# Changing an antibody's interface with profilin

The target is a metazoan profilin: MSWQDYVDKQLLGTKCVTKACIAGLDGAVWAKSDGFEVSKEEVAKLVAGFDNQDILTGSGVTLAGQRYIYLSGTDRVIRAKLGKVGVHCMKTTQAVVVSLYEDPIQPQQAASVVEKLGDYLVSCGY

The starting antibody Fv, numbered sequentially along each chain, with its residues marked VH or VL throughout: VH: EVQLVQSGAEVKKPGASVKVSCKASGYTFTKHELHWVRQAPGQGLEWIGYIAPYFEFATYARKFQGRVTMTADTSTSTVYMELSSLRSEDTAVYYCARLARNKRMKDDYWGQGTLVTVSS VL: DVQVTQSPSSLSASVGDRVTITCRSSQSINSPPNIIYISWYLHKPGKAPQLLIYETSNRYSGVPDRFSGSGSGTDFTLTISSLQPEDFATYYCQQHSLFSVTFGQGTKVEIK

The two are predicted to dock like this:
């Protein structure tokens, strides 16, 4: 019934991501998993990186104070990694879905869950 | 051509349950929420909830939580709304609908309505 | 839940009159994460509701030019610039958020 319900049920509840947040394109965090303290500045930089990957390829993707190595991106999806921890982010019309996953969760499992929610939000006008 | 076709009228006694169906055609069933809205005689429109078939979750108006269940069968593109513990004030026409929201979601389609009568 | 309140509850007007119906939302629209869309419906007995206006001011396909919507923040207005005999109906404002839908109590427009 809320943005927190999407984080808790549609992301974390799948057990295909370990941390998640949903934020506005301006960087304001709408809901997050416990302990995932992603800042407005971190989100704003991530959002800019969907349009210009050079922003992230050199400096990496920083989330909750941790830097992840940029792996790939499109105008809708950014992937990054550090050790056993992967990052999968999807940009929608009004939001960004940010997730972390770690072994034994495979990258495609996280991608499937995050993009399923992102596609749904887009279909709803978000 | 989008169509929402509902099941026929029902007459029920207080305390019973009713299950109304809504068969969708002419669009990709899983891409869109289906809402239920009712109007009791002499009353305004009242939203009951929606179901999101892709995620198989539903959201209900607070008034109906605990009495309503919505389910979807993607193989038949059909949504069901079940209302339990019926009372006389549940007598109404029940509509299923795809509701417009904004420029991205601007299509609005309504079923023909299903009269549910609850009487002793 | 977001509530919407219409005014007036009913009105009588003559063909050709300009009619204005107002709707007040309990929350301001479109301030993410609070994304709320306002629509207006026409409803006649025995028929399904008919959408007139979506997202504050966009006229739905096939809706005559005499219908217009406006508003911002919490206050919204449906205007019928020149009332026609077929406009005798009950009108509803509706808020639509990702999490809920709420209809106003309705405004019955009667022709004098």

Every structure and effect described here is a computed prediction, and none has been checked by experiment.

1. What does leucine do in place of VL Ile35, which touches profilin's Gln94 and Tyr126 and makes a backbone hydrogen bond to the latter? The design ranks better and becomes the reference, the design that later steps build on and are compared with. Leucine keeps both Tyr126 contacts, while VL Pro32 takes over Gln94 and the VL Pro33 backbone bonds to Tyr126. Moving the side chain's branch probably lets the loop settle differently.

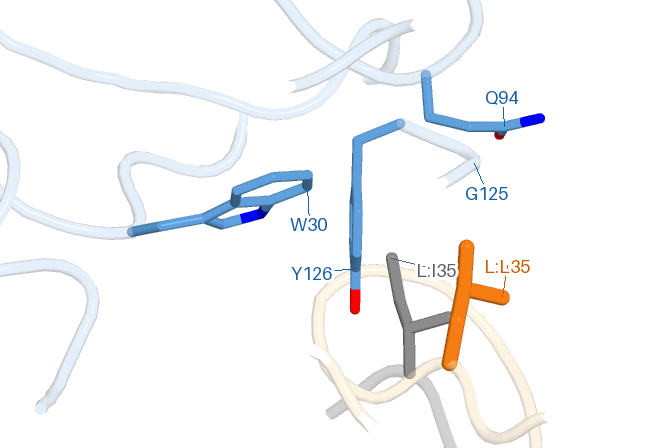
Leucine in place of VL Ile35 near Gln94 and Tyr126, with the old side chain gray, the new one orange and target residues blue. The close-ups each come from a single predicted structure, whose polar contacts are dashed; only those that persist from model to model count as bonds in the text.

2. Can isoleucine serve in place of VH Glu33, which hydrogen-bonds to the target's Tyr120? The modelled interaction gets far weaker. Isoleucine only grazes the tyrosine and cannot accept a bond from its hydroxyl, a likely part of the cost.

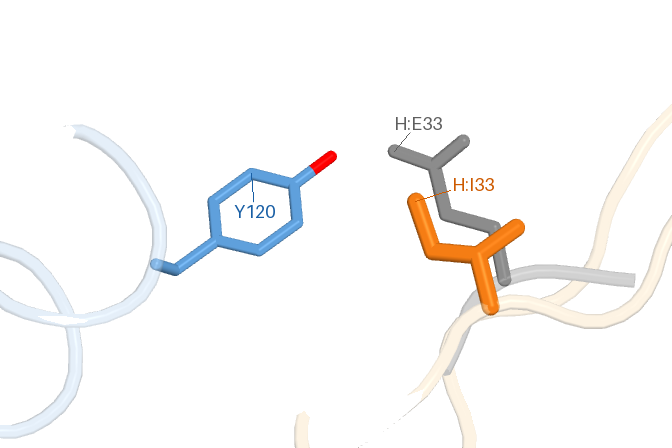
Isoleucine in place of VH Glu33, beside target Tyr120.

3. What about glutamine in place of VH Glu33, facing the same tyrosine? This ranks worse. Glutamine keeps the bond to Tyr120, and VH Arg101 gains one to the target's Cys124 backbone. A hydrogen bond alone is apparently not enough, perhaps because a charged carboxylate is a better acceptor than an amide.

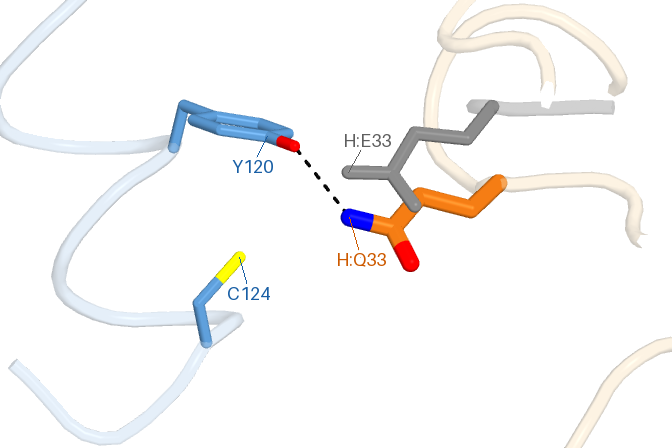
Glutamine in place of VH Glu33, with target Tyr120 and Cys124.

4. What happens with leucine in place of VL Pro33 and tyrosine in place of VL Phe99? The proline lies against profilin's Trp3 and Trp30 and makes backbone bonds to Trp3 and Tyr126, while the phenylalanine covers Met1, Ser2, Trp3 and Tyr6. The pair is predicted to be very damaging. The antibody shifts, leucine retains only Trp30, tyrosine retains only Ser2, and VH Glu33 loses its bond. Either change could be responsible.

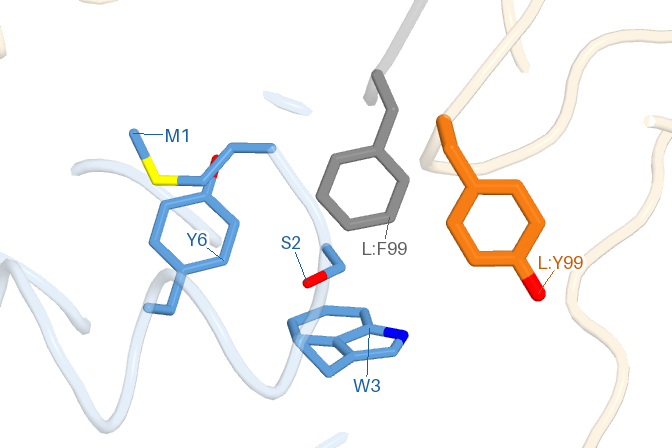
Tyrosine in place of VL Phe99, with target Met1, Ser2, Trp3 and Tyr6.

5. How does the design fare with histidine in place of VL Leu35, against target Tyr126, and tryptophan in place of VL Phe99, against profilin's N-terminus? It ranks far worse. No reliable arrangement of the complex emerges, so contacts cannot explain the result.

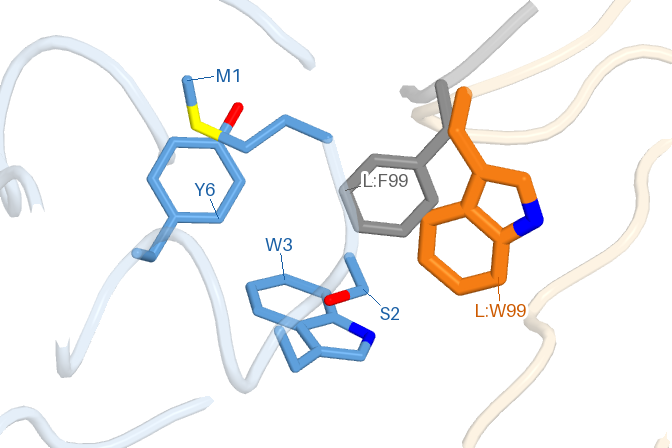
Tryptophan in place of VL Phe99, with target Met1, Ser2, Trp3 and Tyr6.

6. What comes of leucine in place of VH Phe55, which in the reference rests on target Gln10? The change is expected to help, and it joins the reference. Leucine touches Gln10, Lys116 and Tyr120 and adds a backbone bond to Gln10. The smaller side chain seems to fit more easily between these two helices of profilin.

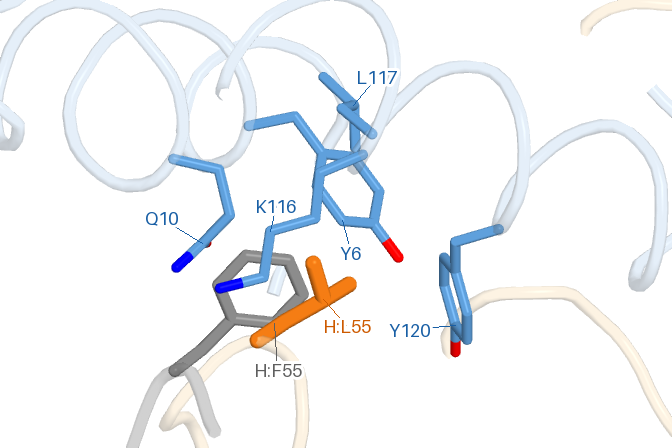
Leucine in place of VH Phe55, among target Gln10, Lys116 and Tyr120.

7. Does valine work in place of VH Glu33, which now both bonds to and leans on target Tyr120? The modelled interaction gets weaker. Valine preserves the contact without the hydrogen bond, suggesting that nonpolar packing is a poor substitute for the carboxylate.

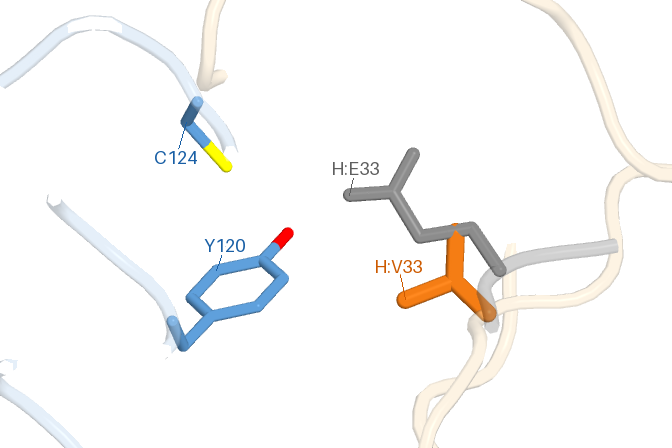
Valine in place of VH Glu33, with target Tyr120 and Cys124.

8. What follows from asparagine in place of VH Tyr54 and phenylalanine in place of VL Tyr37? The first tyrosine touches target Lys116 and makes a backbone bond to it, while the second only brushes Cys124 and Gly125. The pair is predicted to be tolerated, ranking about level, and the reference stays. Asparagine still meets Lys116, without the bond, and phenylalanine remains peripheral. Neither tyrosine appears essential in this setting.

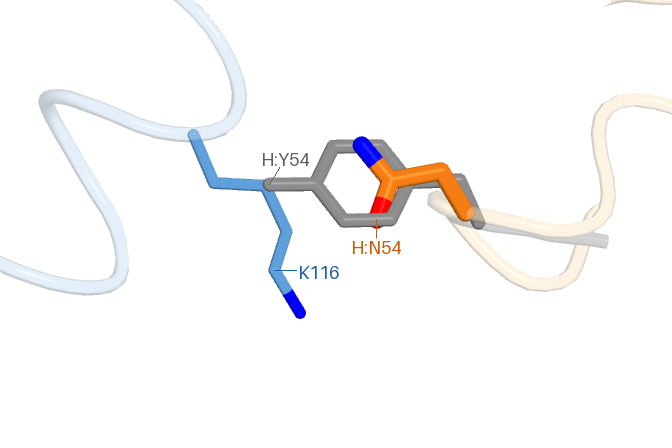
Asparagine in place of VH Tyr54, beside target Lys116.

9. How about tryptophan in place of VH Tyr54, next to target Lys116, with isoleucine in place of VH Thr59, which touches Met1? Together they are expected to hurt. Tryptophan leaves Lys116 for Tyr120, and isoleucine stays on Met1. Losing Lys116 may matter, but new hydrogen bonds appear elsewhere, so the contacts give no clear explanation.

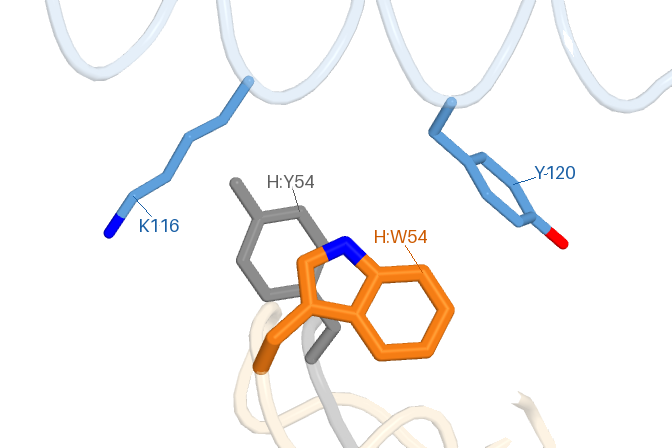
Tryptophan in place of VH Tyr54, with target Lys116 and Tyr120.

10. What if methionine goes in place of VL Tyr37, at the edge of target Cys124 and Gly125, and valine in place of VL Phe99, on the N-terminal patch? The design ranks far worse. Methionine finds no lasting partner, and valine reaches only Met1. Valine is probably too short to cover Trp3 and Tyr6, although its effect is not isolated.

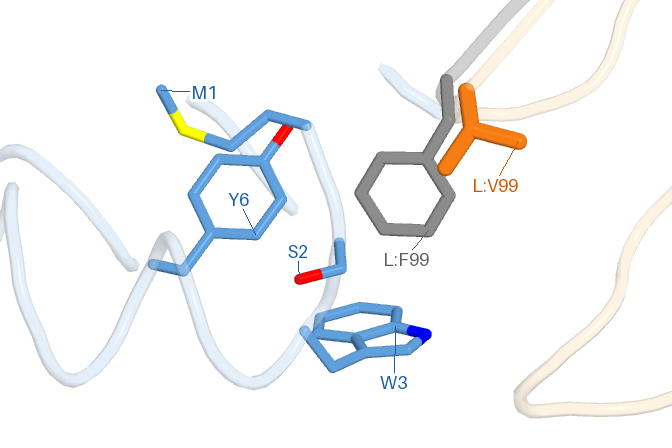
Valine in place of VL Phe99, with target Met1, Ser2, Trp3 and Tyr6.

11. What is the effect of arginine in place of VH Tyr54, at target Lys116, and glycine in place of VL Pro32, which sits against Trp30 and Gln94? The modelled interaction gets weaker. Arginine keeps both Lys116 contacts. Glycine trades the proline's packing for a backbone bond to Gln94, and VL Pro33 loses its bond to Tyr126. A floppier loop or a positive charge beside the lysine could be to blame.

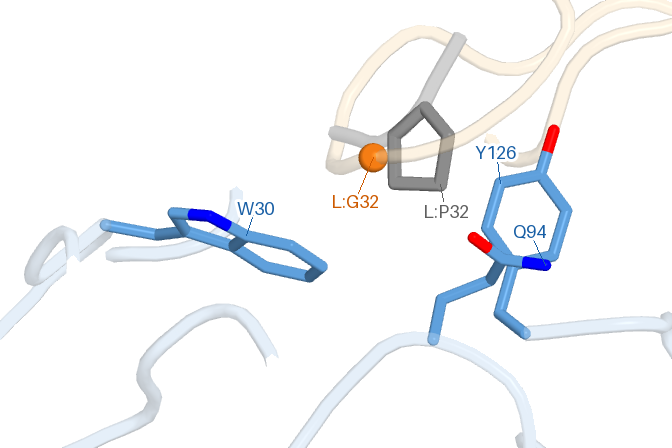
Glycine in place of VL Pro32, with target Trp30, Gln94 and Tyr126.

12. Where does the design land with leucine in place of VH Glu33 and lysine in place of VH Tyr54, the partners of target Tyr120 and Lys116 respectively? It ranks far worse. Lysine holds on to Lys116 and adds a salt bridge to Asp119, but leucine touches Tyr120 without bonding, and VH Asn102 loses its bond to the Ser123 backbone. The salt bridge apparently cannot offset these losses.

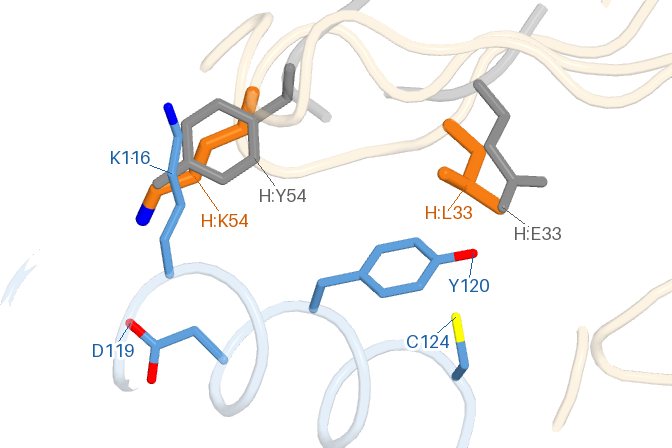
Lysine in place of VH Tyr54 and leucine in place of VH Glu33, with target Lys116, Asp119 and Tyr120.

13. Can tyrosine stand in place of VH Glu33, bonded to target Tyr120, alongside isoleucine in place of VL Phe99, on the N-terminal patch? The combination is predicted to be very damaging. Tyrosine meets Tyr120 with no hydrogen bond, and isoleucine holds only Met1. Both losses plausibly contribute.

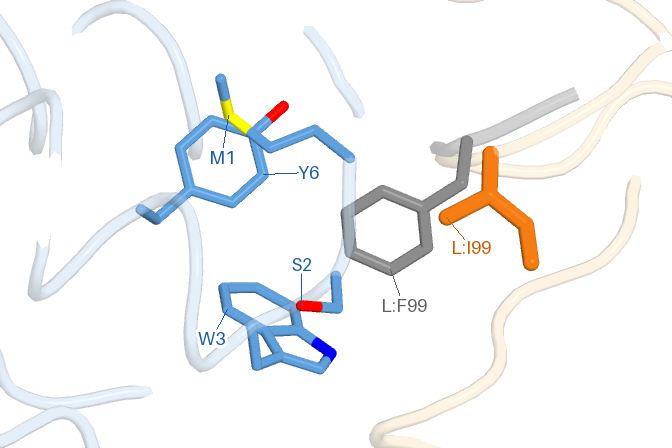
Isoleucine in place of VL Phe99, with target Met1, Ser2, Trp3 and Tyr6.

14. What results from leucine in place of VH Met105, which touches target Ser123, with tyrosine in place of VL Phe99, over the N-terminal patch? The modelled interaction gets much weaker. Leucine keeps Ser123, whereas tyrosine contacts only Met1. Both designs with this tyrosine lose its packing against Trp3 and Tyr6, hinting that the hydroxyl fits poorly, though neither tests it alone.

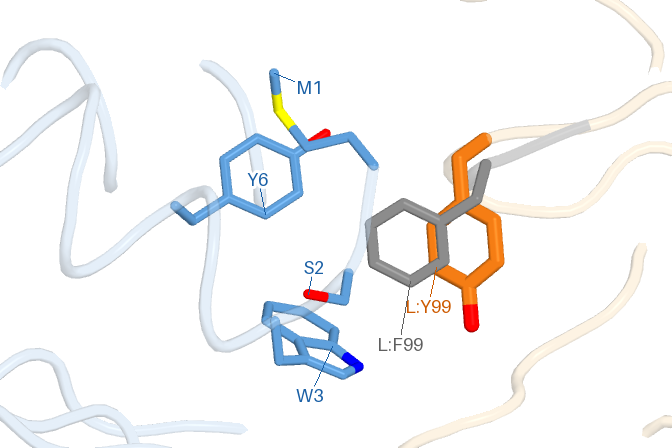
Tyrosine in place of VL Phe99, near target Met1, Ser2, Trp3 and Tyr6.

15. How does proline behave in place of VL Leu35, which touches target Tyr126 and makes a backbone bond to it? It is expected to hurt badly. Both local contacts survive, so they do not explain the drop. Farther away, VH Met105's neighbours rearrange: VH Asn102 loses its Ser123 bond, and VH Arg101 changes its contacts. VH Phe57 also leaves Gln10, so proline's rigid backbone may alter how the antibody sits.

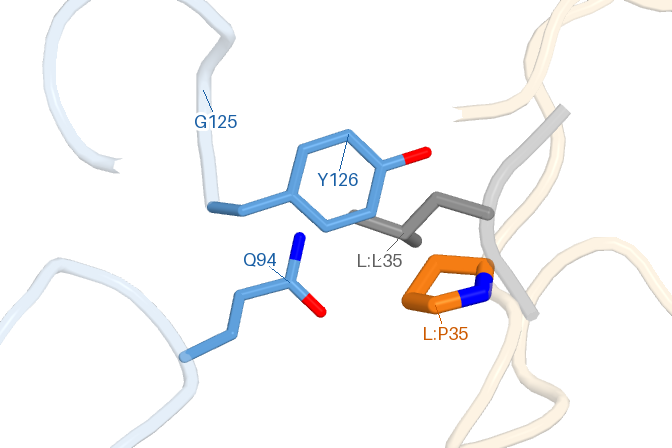
Proline in place of VL Leu35, with target Gln94, Gly125 and Tyr126.

16. What about isoleucine in place of VH Leu55, among target Gln10, Lys116 and Tyr120, and valine in place of VL Pro33, against Trp3 and Trp30? The pair ranks far worse. Isoleucine adds Leu117 but drops the backbone bond to Gln10, while valine gives up packing against Trp3 and the bond to Tyr126. Both new residues branch close to the backbone, which may distort their loops.

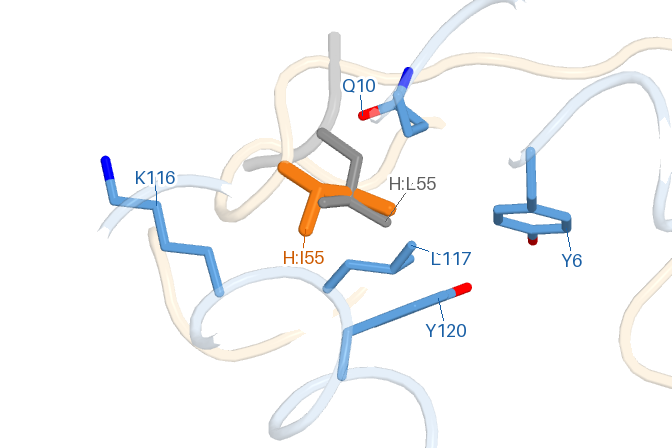
Isoleucine in place of VH Leu55, with target Gln10, Lys116, Leu117 and Tyr120.

17. What happens with methionine in place of VH Phe57 and isoleucine in place of VL Leu98? The phenylalanine touches target Met1, Tyr6 and Gln10, and the leucine touches Trp3, Tyr6, Cys124 and Tyr126. The pair is predicted to be advantageous and enters the reference. Both new residues keep those partners and also reach Tyr120. Isoleucine adds a backbone bond to Tyr6, and VL Tyr37 bonds to the Cys124 backbone. The reshaped nonpolar surface probably fits more closely, though neither change can take sole credit.

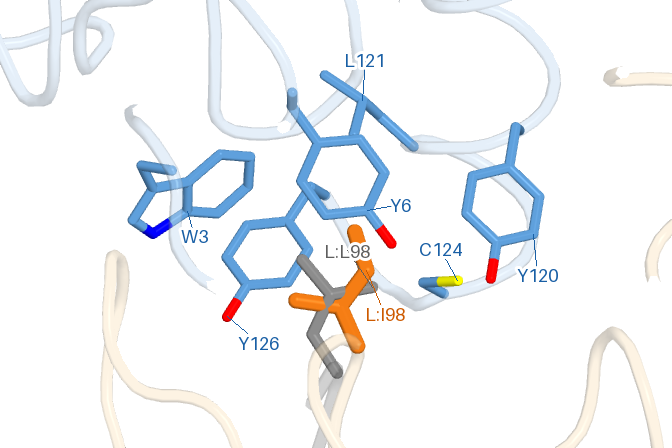
Isoleucine in place of VL Leu98, among target Trp3, Tyr6, Tyr120, Cys124 and Tyr126.

The best design combines steps 1, 6 and 17, carrying VH Leu55, VH Met57, VL Leu35 and VL Ile98. It ranks far better than the start, and its interface is predicted with confidence.

Its sequence is: VH: EVQLVQSGAEVKKPGASVKVSCKASGYTFTKHELHWVRQAPGQGLEWIGYIAPYLEMATYARKFQGRVTMTADTSTSTVYMELSSLRSEDTAVYYCARLARNKRMKDDYWGQGTLVTVSS VL: DVQVTQSPSSLSASVGDRVTITCRSSQSINSPPNLIYISWYLHKPGKAPQLLIYETSNRYSGVPDRFSGSGSGTDFTLTISSLQPEDFATYYCQQHSIFSVTFGQGTKVEIK

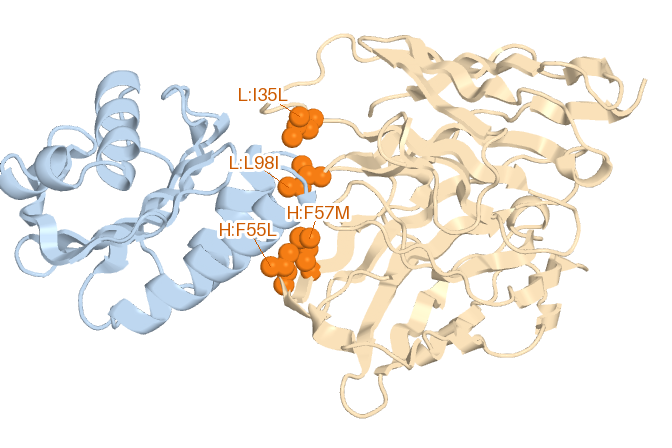
The whole final complex, with profilin pale blue, the antibody pale orange and side chains that differ from the start as orange spheres.

The predictions favor a binder that covers the aromatic surface formed by profilin's two ends with closely fitted nonpolar side chains. That means phenylalanine at VL 99 over Trp3 and Tyr6, leucine at VL 35 against Tyr126, and leucine at VH 55 against Lys116 and Tyr120. Methionine at VH 57 and isoleucine at VL 98 are favored as a pair, each spanning Tyr6 and Tyr120, while prolines at VL 32 and VL 33 cover Trp30.

Among polar positions, glutamate at VH 33 ranks above every alternative tried, although in the final model VH Tyr50 supplies the hydrogen bond to Tyr120. VH Asn102 and VL Tyr37 bond to the target's backbone at Ser123 and Cys124.

The predictions argue against a neutral residue at VH 33 and against proline at VL 35. They also discourage replacing VL Phe99 or either VL proline, though that evidence comes only from paired changes.